A phenylalanine sits on a strand of our target, a cytotoxin from the Parcubacteria group, with helices carrying charged and oily side chains close by. Our binder, a nanobody, meets that ring with its three binding loops, CDR1, CDR2 and CDR3.

The target: MSLLFTEPFKRDYGELPAKIQQALDKALKLLMSNARHPSLRARKLPGTEIWYARITRDYRFTFQHAGDSVILRRTGTHDILKRERKI

The starting nanobody: QLQLVESGGGLVQAGGSMRLSCAASGTSFIPYVGWHRQAPGKQRELVARIVLSDTYYDDSVKGRFTISRDNTKNTVYLQMNSLKVEDTAVYYCAADLRVSPSSTGPFKYWGQGTQVTVSS

Predicted complex (target, then binder):
């Protein structure tokens, strides 16, 4: 599968600490090879088509499926999940 | 609105070194960046690419060229060592916002190029 980087996601990425950016790169590689990899702990937000996955204990990213692609939406602390629910 | 601007090219003697820079604007991060080159009368060829944190090199430059990225400056570099006359070309920075396991191109966004001339 391929990843599509959105402008909001790219902005969020730039605001992450360097250590978290490195961890996110690893998580994205895992997502491309196996979206069900256990370390991602991928889950769907109830009532939406938006998924979230683990980067570290305190950091997440959100995505949605679009055919053979995954659209990367947001990344940051757990607070991004609250923002996704308001959509 | 994504713009790529190459710099750092010029004239260098064979055996010398040079570092090219590709500065990006209109975006905060570029996940997939490649350096290409085109010599007069030849087809444009991929020289090196960086996909997230992974790097790849064409066999003709492996061991001599190093691609790297500085996310704080939104800039990608190509360090070229042990330059040969055959490395003379216009070097282009190219980028894509899509990443896949087989990301080989084509790249969607291109810079204007920077000339590298290696003299004997």
């Amino acid at each position: 599968m391929s990843l599509l980087f959105t402008e909001p996601f790219k902005r969020d990425y730039g605001e992450l600490p360097a250590k978290i950016q490195q961890a996110l790169d690893k998580a994205l590689k895992l997502l491309m090879s196996n979206a069900r990899h256990p370390s991602l702990r991928a889950r769907k937000l109830p009532g939406t088509e938006i998924w979230y996955a683990r980067i570290t204990r305190d950091y997440r990213f959100t995505f949605q499926h679009a055919g053979d692609s995954v659209i990367l939406r947001r990344t940051g602390t757990h607070d991004i999940l609250k923002r996704e629910r308001k959509i | 609105q994504l713009q790529l601007v190459e710099s750092g090219g010029g004239l260098v003697q064979a055996g010398g070194s040079m570092r090219l820079s590709c500065a990006a604007s209109g975006t905060s991060f570029i996940p997939y960046v490649g350096w290409h080159r085109q010599a007069p009368g030849k087809q444009r060829e991929l020289v090196a690419r960086i996909v997230l944190s992974d790097t790849y090199y064409d066999d003709s430059v492996k061991g001599r060229f190093t691609i790297s990225r500085d996310n704080t400056k939104n800039t990608v570099y190509l360090q070229m060592n042990s330059l040969k006359v055959e490395d003379t070309a216009v070097y282009y920075c190219a980028a894509d916002l899509r990443v896949s396991p087989s990301s080989t191109g084509p790249f969607k966004y291109w810079g204007q190029g920077t000339q590298v001339t290696v003299s004997s």

Every structure here is computed, and so is every verdict on binding; nothing is measured.

Take two CDR3 swaps together, L97F and V99I. Binder L97 and V99 make backbone hydrogen bonds with target F5 and L3 respectively, and V99 also touches target F5 and M32. Would dropping this pair mean missing a better binder?

Prediction: Yes, binding improves, and the pair enters the running best. Both backbone bonds persist, F97 reaches target K10, I99 adds packing against target L3, and binder R98 gains a hydrogen bond to target S2. Fuller packing may help, but this trial cannot divide the credit.

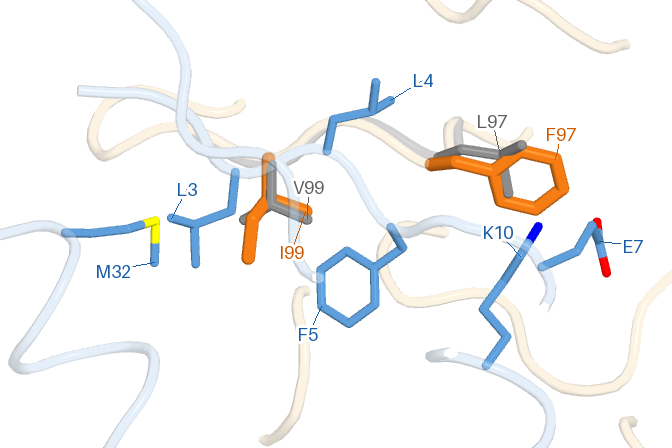
L97F and V99I near target L3, F5, K10 and M32, with old side chains gray, new ones orange and target residues blue. In every panel, a dashed line is a polar contact in that particular model; the text goes by what most predictions agree on, which may be fewer bonds.

In CDR1, F29 rests against target F5, K10 and Y13. Should we expect F29G to keep, gain or lose binding?

Prediction: Likely to lose it. No reliable bound arrangement emerges. Glycine has no side chain, so it presumably leaves the ring's place empty.

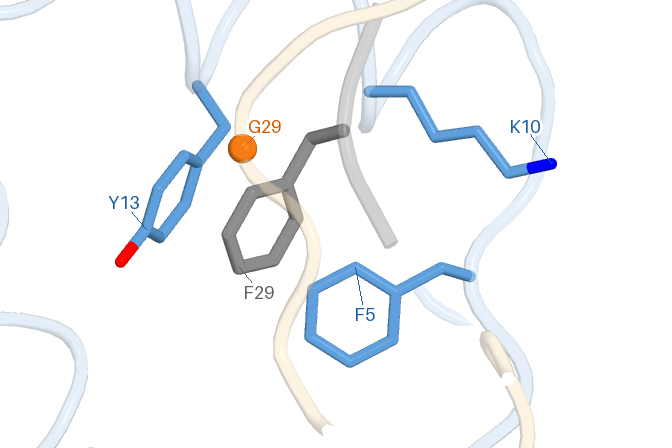
F29G beside target F5, K10 and Y13.

In CDR2, S53 hydrogen-bonds to target K29. Any binding benefit from S53R?

Prediction: Yes, and R53 joins the running best. It lies against target Q22 and D25, forming a salt bridge with the latter. A long, positive side chain seems well matched to this acidic spot.

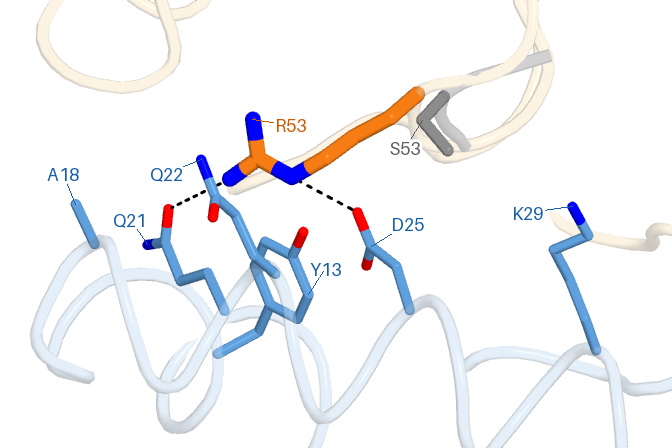
S53R near target Q22, D25 and K29.

Back in CDR1, S28 hydrogen-bonds to the backbone of target K10 and R11. Does S28N compromise recognition?

Prediction: No, recognition is about the same, and the running best stands. Asparagine leans on target R11 instead, suggesting that serine's bonds are dispensable.

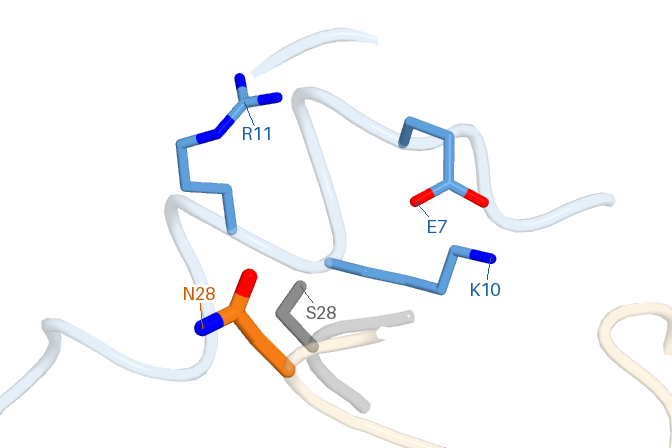
S28N beside target E7, K10 and R11.

S28D puts a negative charge in place of that same backbone-bonding serine. Is binding up, down or flat?

Prediction: Flat, so the swap is set aside. Aspartate also rests against target R11, but no salt bridge appears despite their opposite charges.

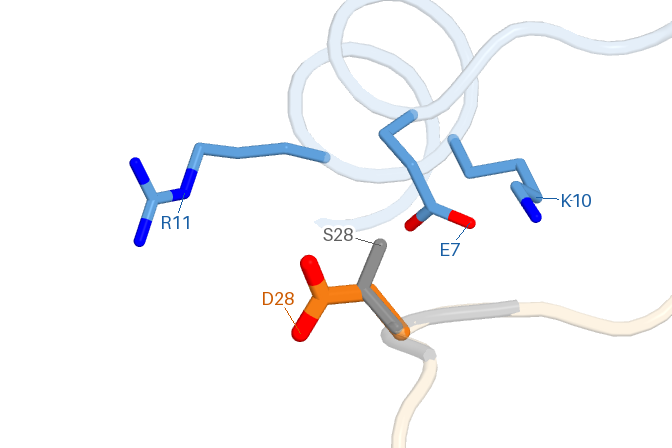
S28D beside target E7, K10 and R11.

R53T shortens the binder residue that touches target Q22 and pairs with D25. If we skip it, do we miss a better binder?

Prediction: No, binding declines. Threonine touches target D25 and, like the original serine, hydrogen-bonds to target K29. That bond is apparently a poor trade for the salt bridge.

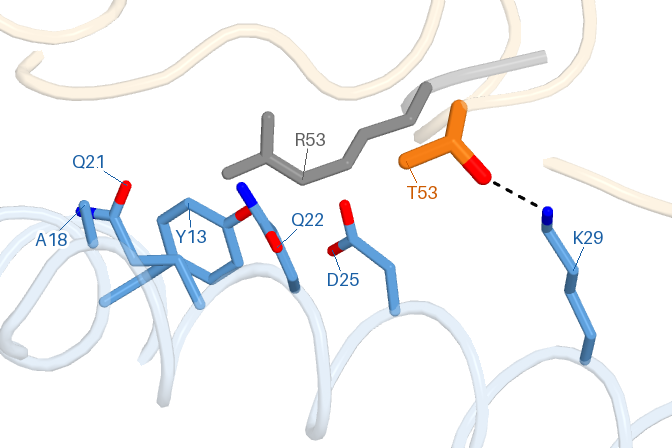
R53T near target Q22, D25 and K29.

P31, in CDR1, sits against target F5. Would P31F keep, gain or lose binding?

Prediction: A loss is likely. The new ring touches target F5, K10 and Y13, and contacts with target E7 and M1 appear elsewhere. However, binder F29 and L52 lose target F5, and binder S28 loses its bond to target K10. The ring may be crowding its neighbors.

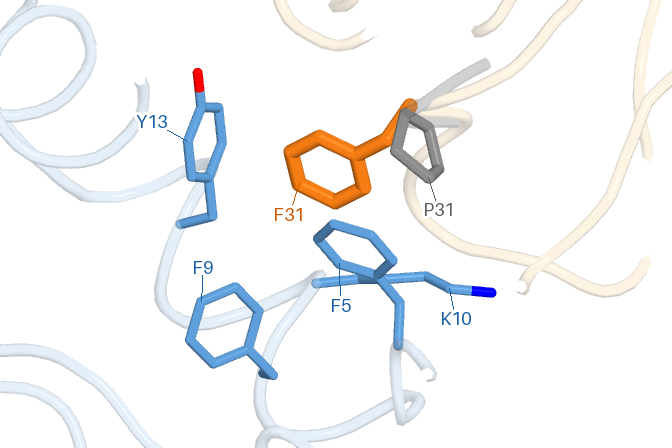
P31F among target F5, F9, K10 and Y13.

Binder I99 bonds to the backbone of target L3 and nestles among L3, F5 and M32. Is there any benefit from its isomer, through I99L?

Prediction: None; it is a large liability. Leucine keeps the backbone bond but stops packing against target L3, while binder S28, F29 and S100 also lose contacts. Moving the side chain's branch point probably disturbs a close fit.

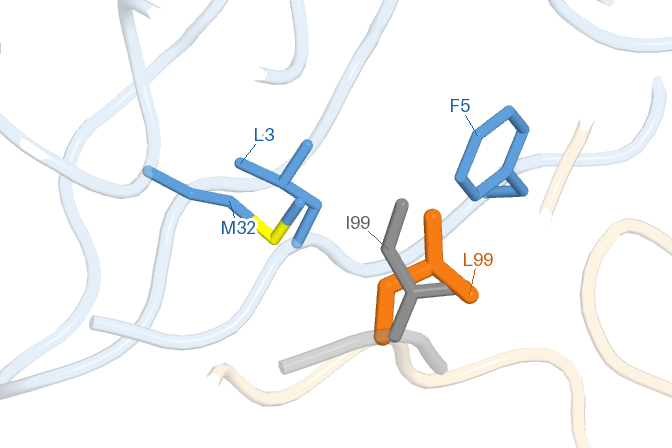
I99L beside target L3, F5 and M32.

I99Y offers that same patch of target L3, F5 and M32 an aromatic ring. Does it compromise recognition?

Prediction: Yes, severely. The nanobody cannot be placed with confidence, plausibly because tyrosine is too bulky for the space.

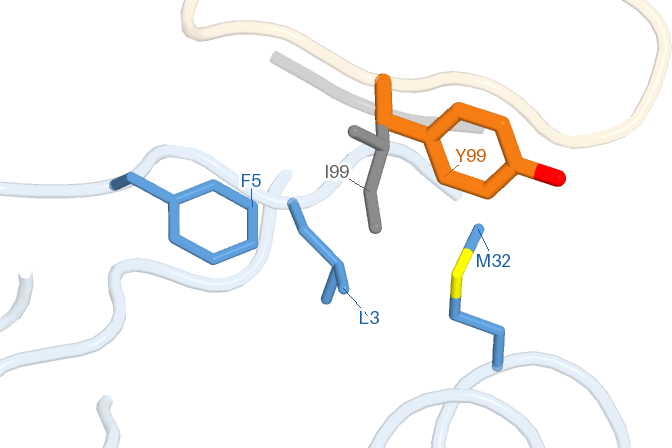
I99Y beside target L3, F5 and M32.

F29K replaces the binder ring lying against target F5, K10 and Y13 with lysine. Up, down or flat?

Prediction: Far down, with no dependable model of the complex. Like glycine, lysine gives up aromatic packing, and its charge may also repel target K10.

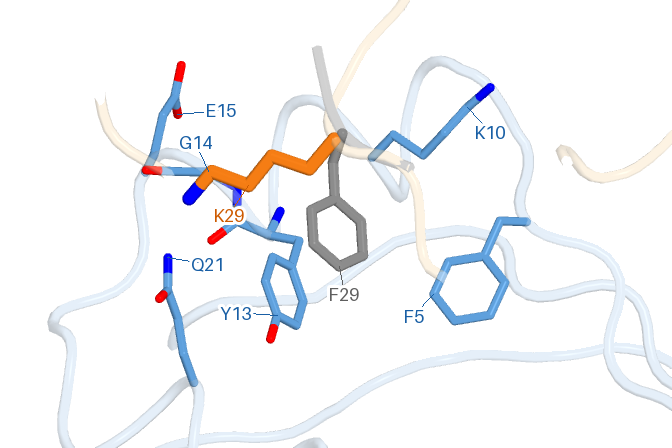
F29K, laid onto the earlier design's pose, near target F5, K10 and Y13.

Binder F97 bonds to the backbone of target F5 and touches K10; F97L restores the starting leucine. Would leaving it out cost us a better binder?

Prediction: No, binding weakens, so phenylalanine appears to contribute in its own right. Leucine keeps the same partners, while binder D54 stops packing against target K29. These contacts do not readily explain the decline.

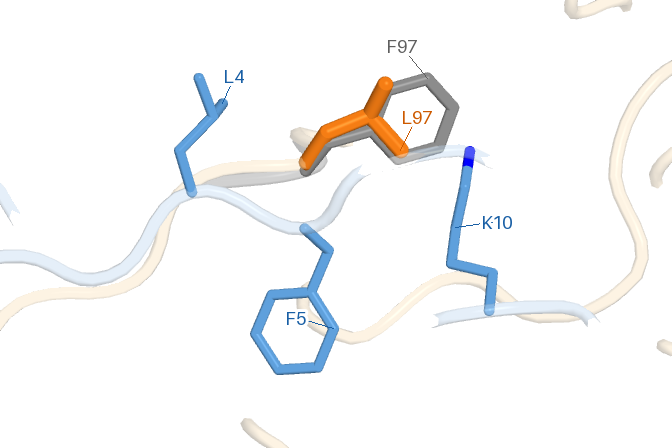
F97L near target L4, F5 and K10.

Further along CDR3, P101 touches target M32. Do you expect P101L to keep, gain or lose binding?

Prediction: Likely to gain, and L101 enters the running best. Leucine reaches both M32 and S33 of the target, although binder D54 loses its packing against target K29. Covering more of the helix may account for the gain.

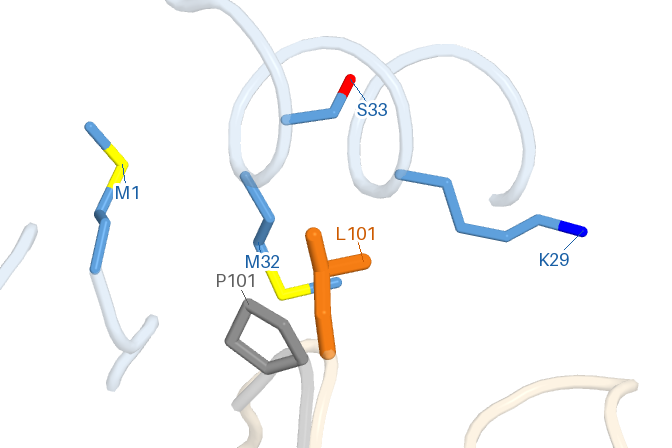
P101L near target M1, K29, M32 and S33.

Next door, binder S100 rests on target S2. Any benefit from S100G?

Prediction: None, it is a liability. Glycine only grazes target M1, S2 and M32. Lost packing, a floppier loop or both could be responsible.

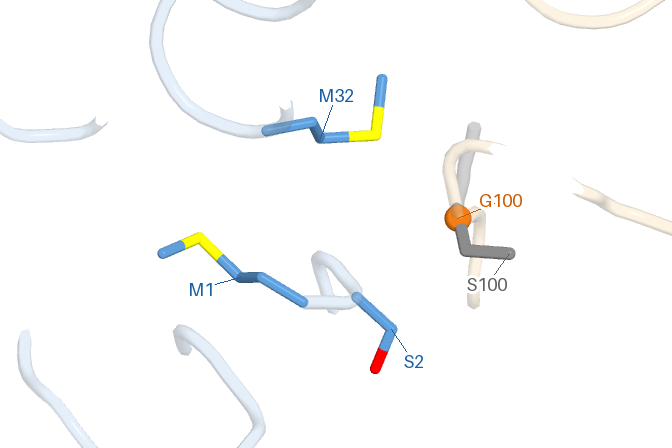
S100G beside target M1, S2 and M32.

F97N trades the binder ring touching target K10 for a small amide, at the position whose backbone pairs with target F5. Is recognition compromised?

Prediction: No, it improves, and the running best takes N97. Asparagine keeps both contacts and adds a hydrogen bond to target K10, as does the backbone of binder F29. A polar partner seems to suit this lysine better than either oily side chain does.

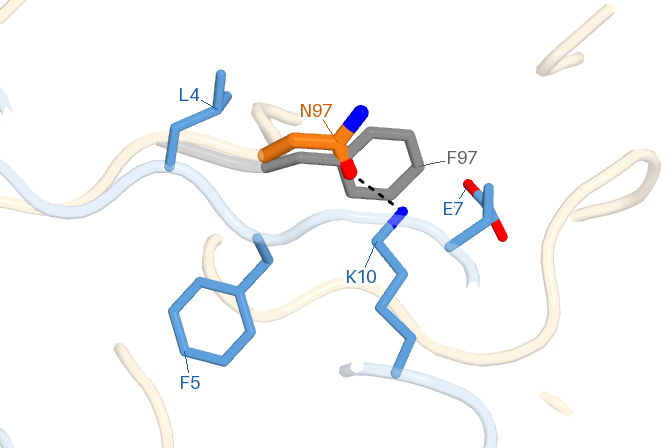
F97N near target F5, E7 and K10.

K108, also in CDR3, has no lasting contact with the target. Does K108A send binding up, send it down or leave it flat?

Prediction: Flat, and lysine stays. Alanine makes no stable contact either, as we might expect outside the interface.

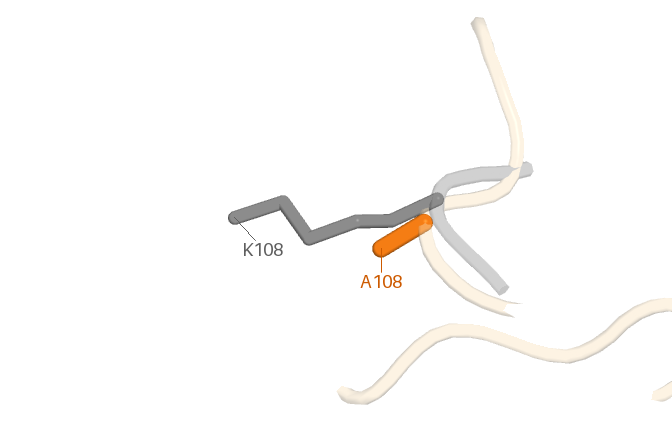
K108A, with no target residue close enough to draw.

Binder S28 now hydrogen-bonds to the backbone of target R11, and S28G removes its side chain. If we pass over this swap, do we miss a better binder?

Prediction: Yes, binding improves, and G28 joins the running best. Glycine merely brushes target K10, and binder F29 loses both its bond and its packing with that lysine. The contacts do not explain the gain; perhaps glycine lets the loop relax.

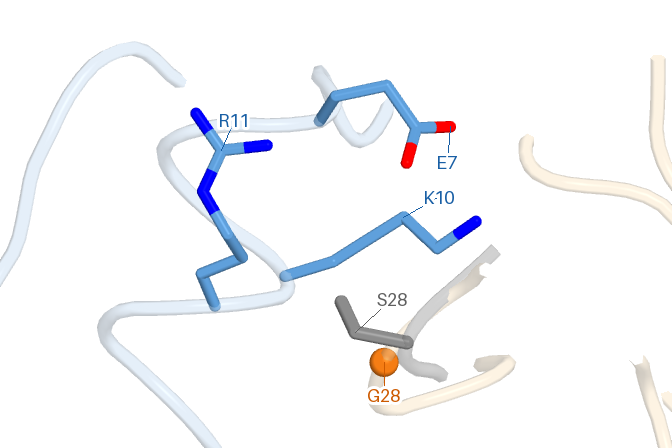
S28G beside target E7, K10 and R11.

I99T puts a smaller, polar side chain where the binder's isoleucine meets target L3, F5 and M32. Is binding kept, gained or lost?

Prediction: Likely lost, by a wide margin. The backbone bond survives, but the side chain's packing disappears. New contacts from binder L52 to target L28 and binder D54 to target K29 do not compensate. Threonine branches as isoleucine does, yet seems too small and polar for this oily patch.

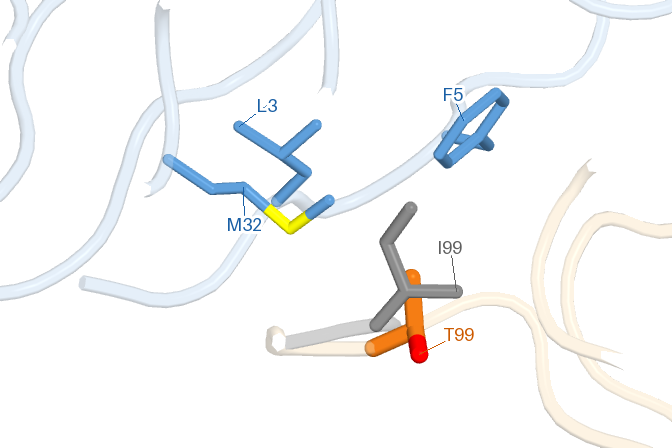
I99T beside target L3, F5 and M32.

The best design overall carries S28G, S53R, L97N, V99I and P101L. It is predicted to bind far better than the start, with a confidently modelled interface.

Its sequence: QLQLVESGGGLVQAGGSMRLSCAASGTGFIPYVGWHRQAPGKQRELVARIVLRDTYYDDSVKGRFTISRDNTKNTVYLQMNSLKVEDTAVYYCAADNRISLSSTGPFKYWGQGTQVTVSS

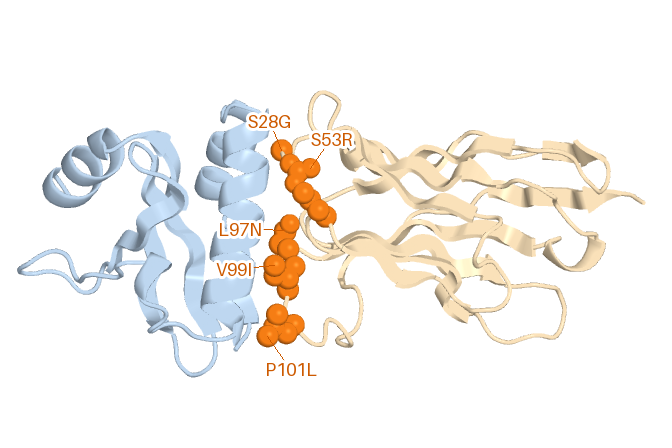
The final complex, with the target pale blue, the binder pale orange and side chains that differ from the start as orange spheres.

So what does this target want? The predictions favor a CDR3 that pairs with the target's strand, through backbone bonds from binder positions 97 and 99 to target F5 and L3. They favor isoleucine at 99, fitted among target L3, F5 and M32, and phenylalanine at 29, against target F5 and Y13.

Around that oily core, they favor asparagine at binder position 97 for target K10, arginine at 53 for target D25, and leucine at 101 for target M32 and S33. Glycine is preferred at binder position 28, though the reason is uncertain.

They argue most strongly against leucine, tyrosine or threonine at binder position 99 and lysine at 29, and also against glycine at 29 or 100, threonine at 53 and a bulky ring in place of P31. In these models, well-matched shape and chemistry seem to count for more than simply touching more of the target.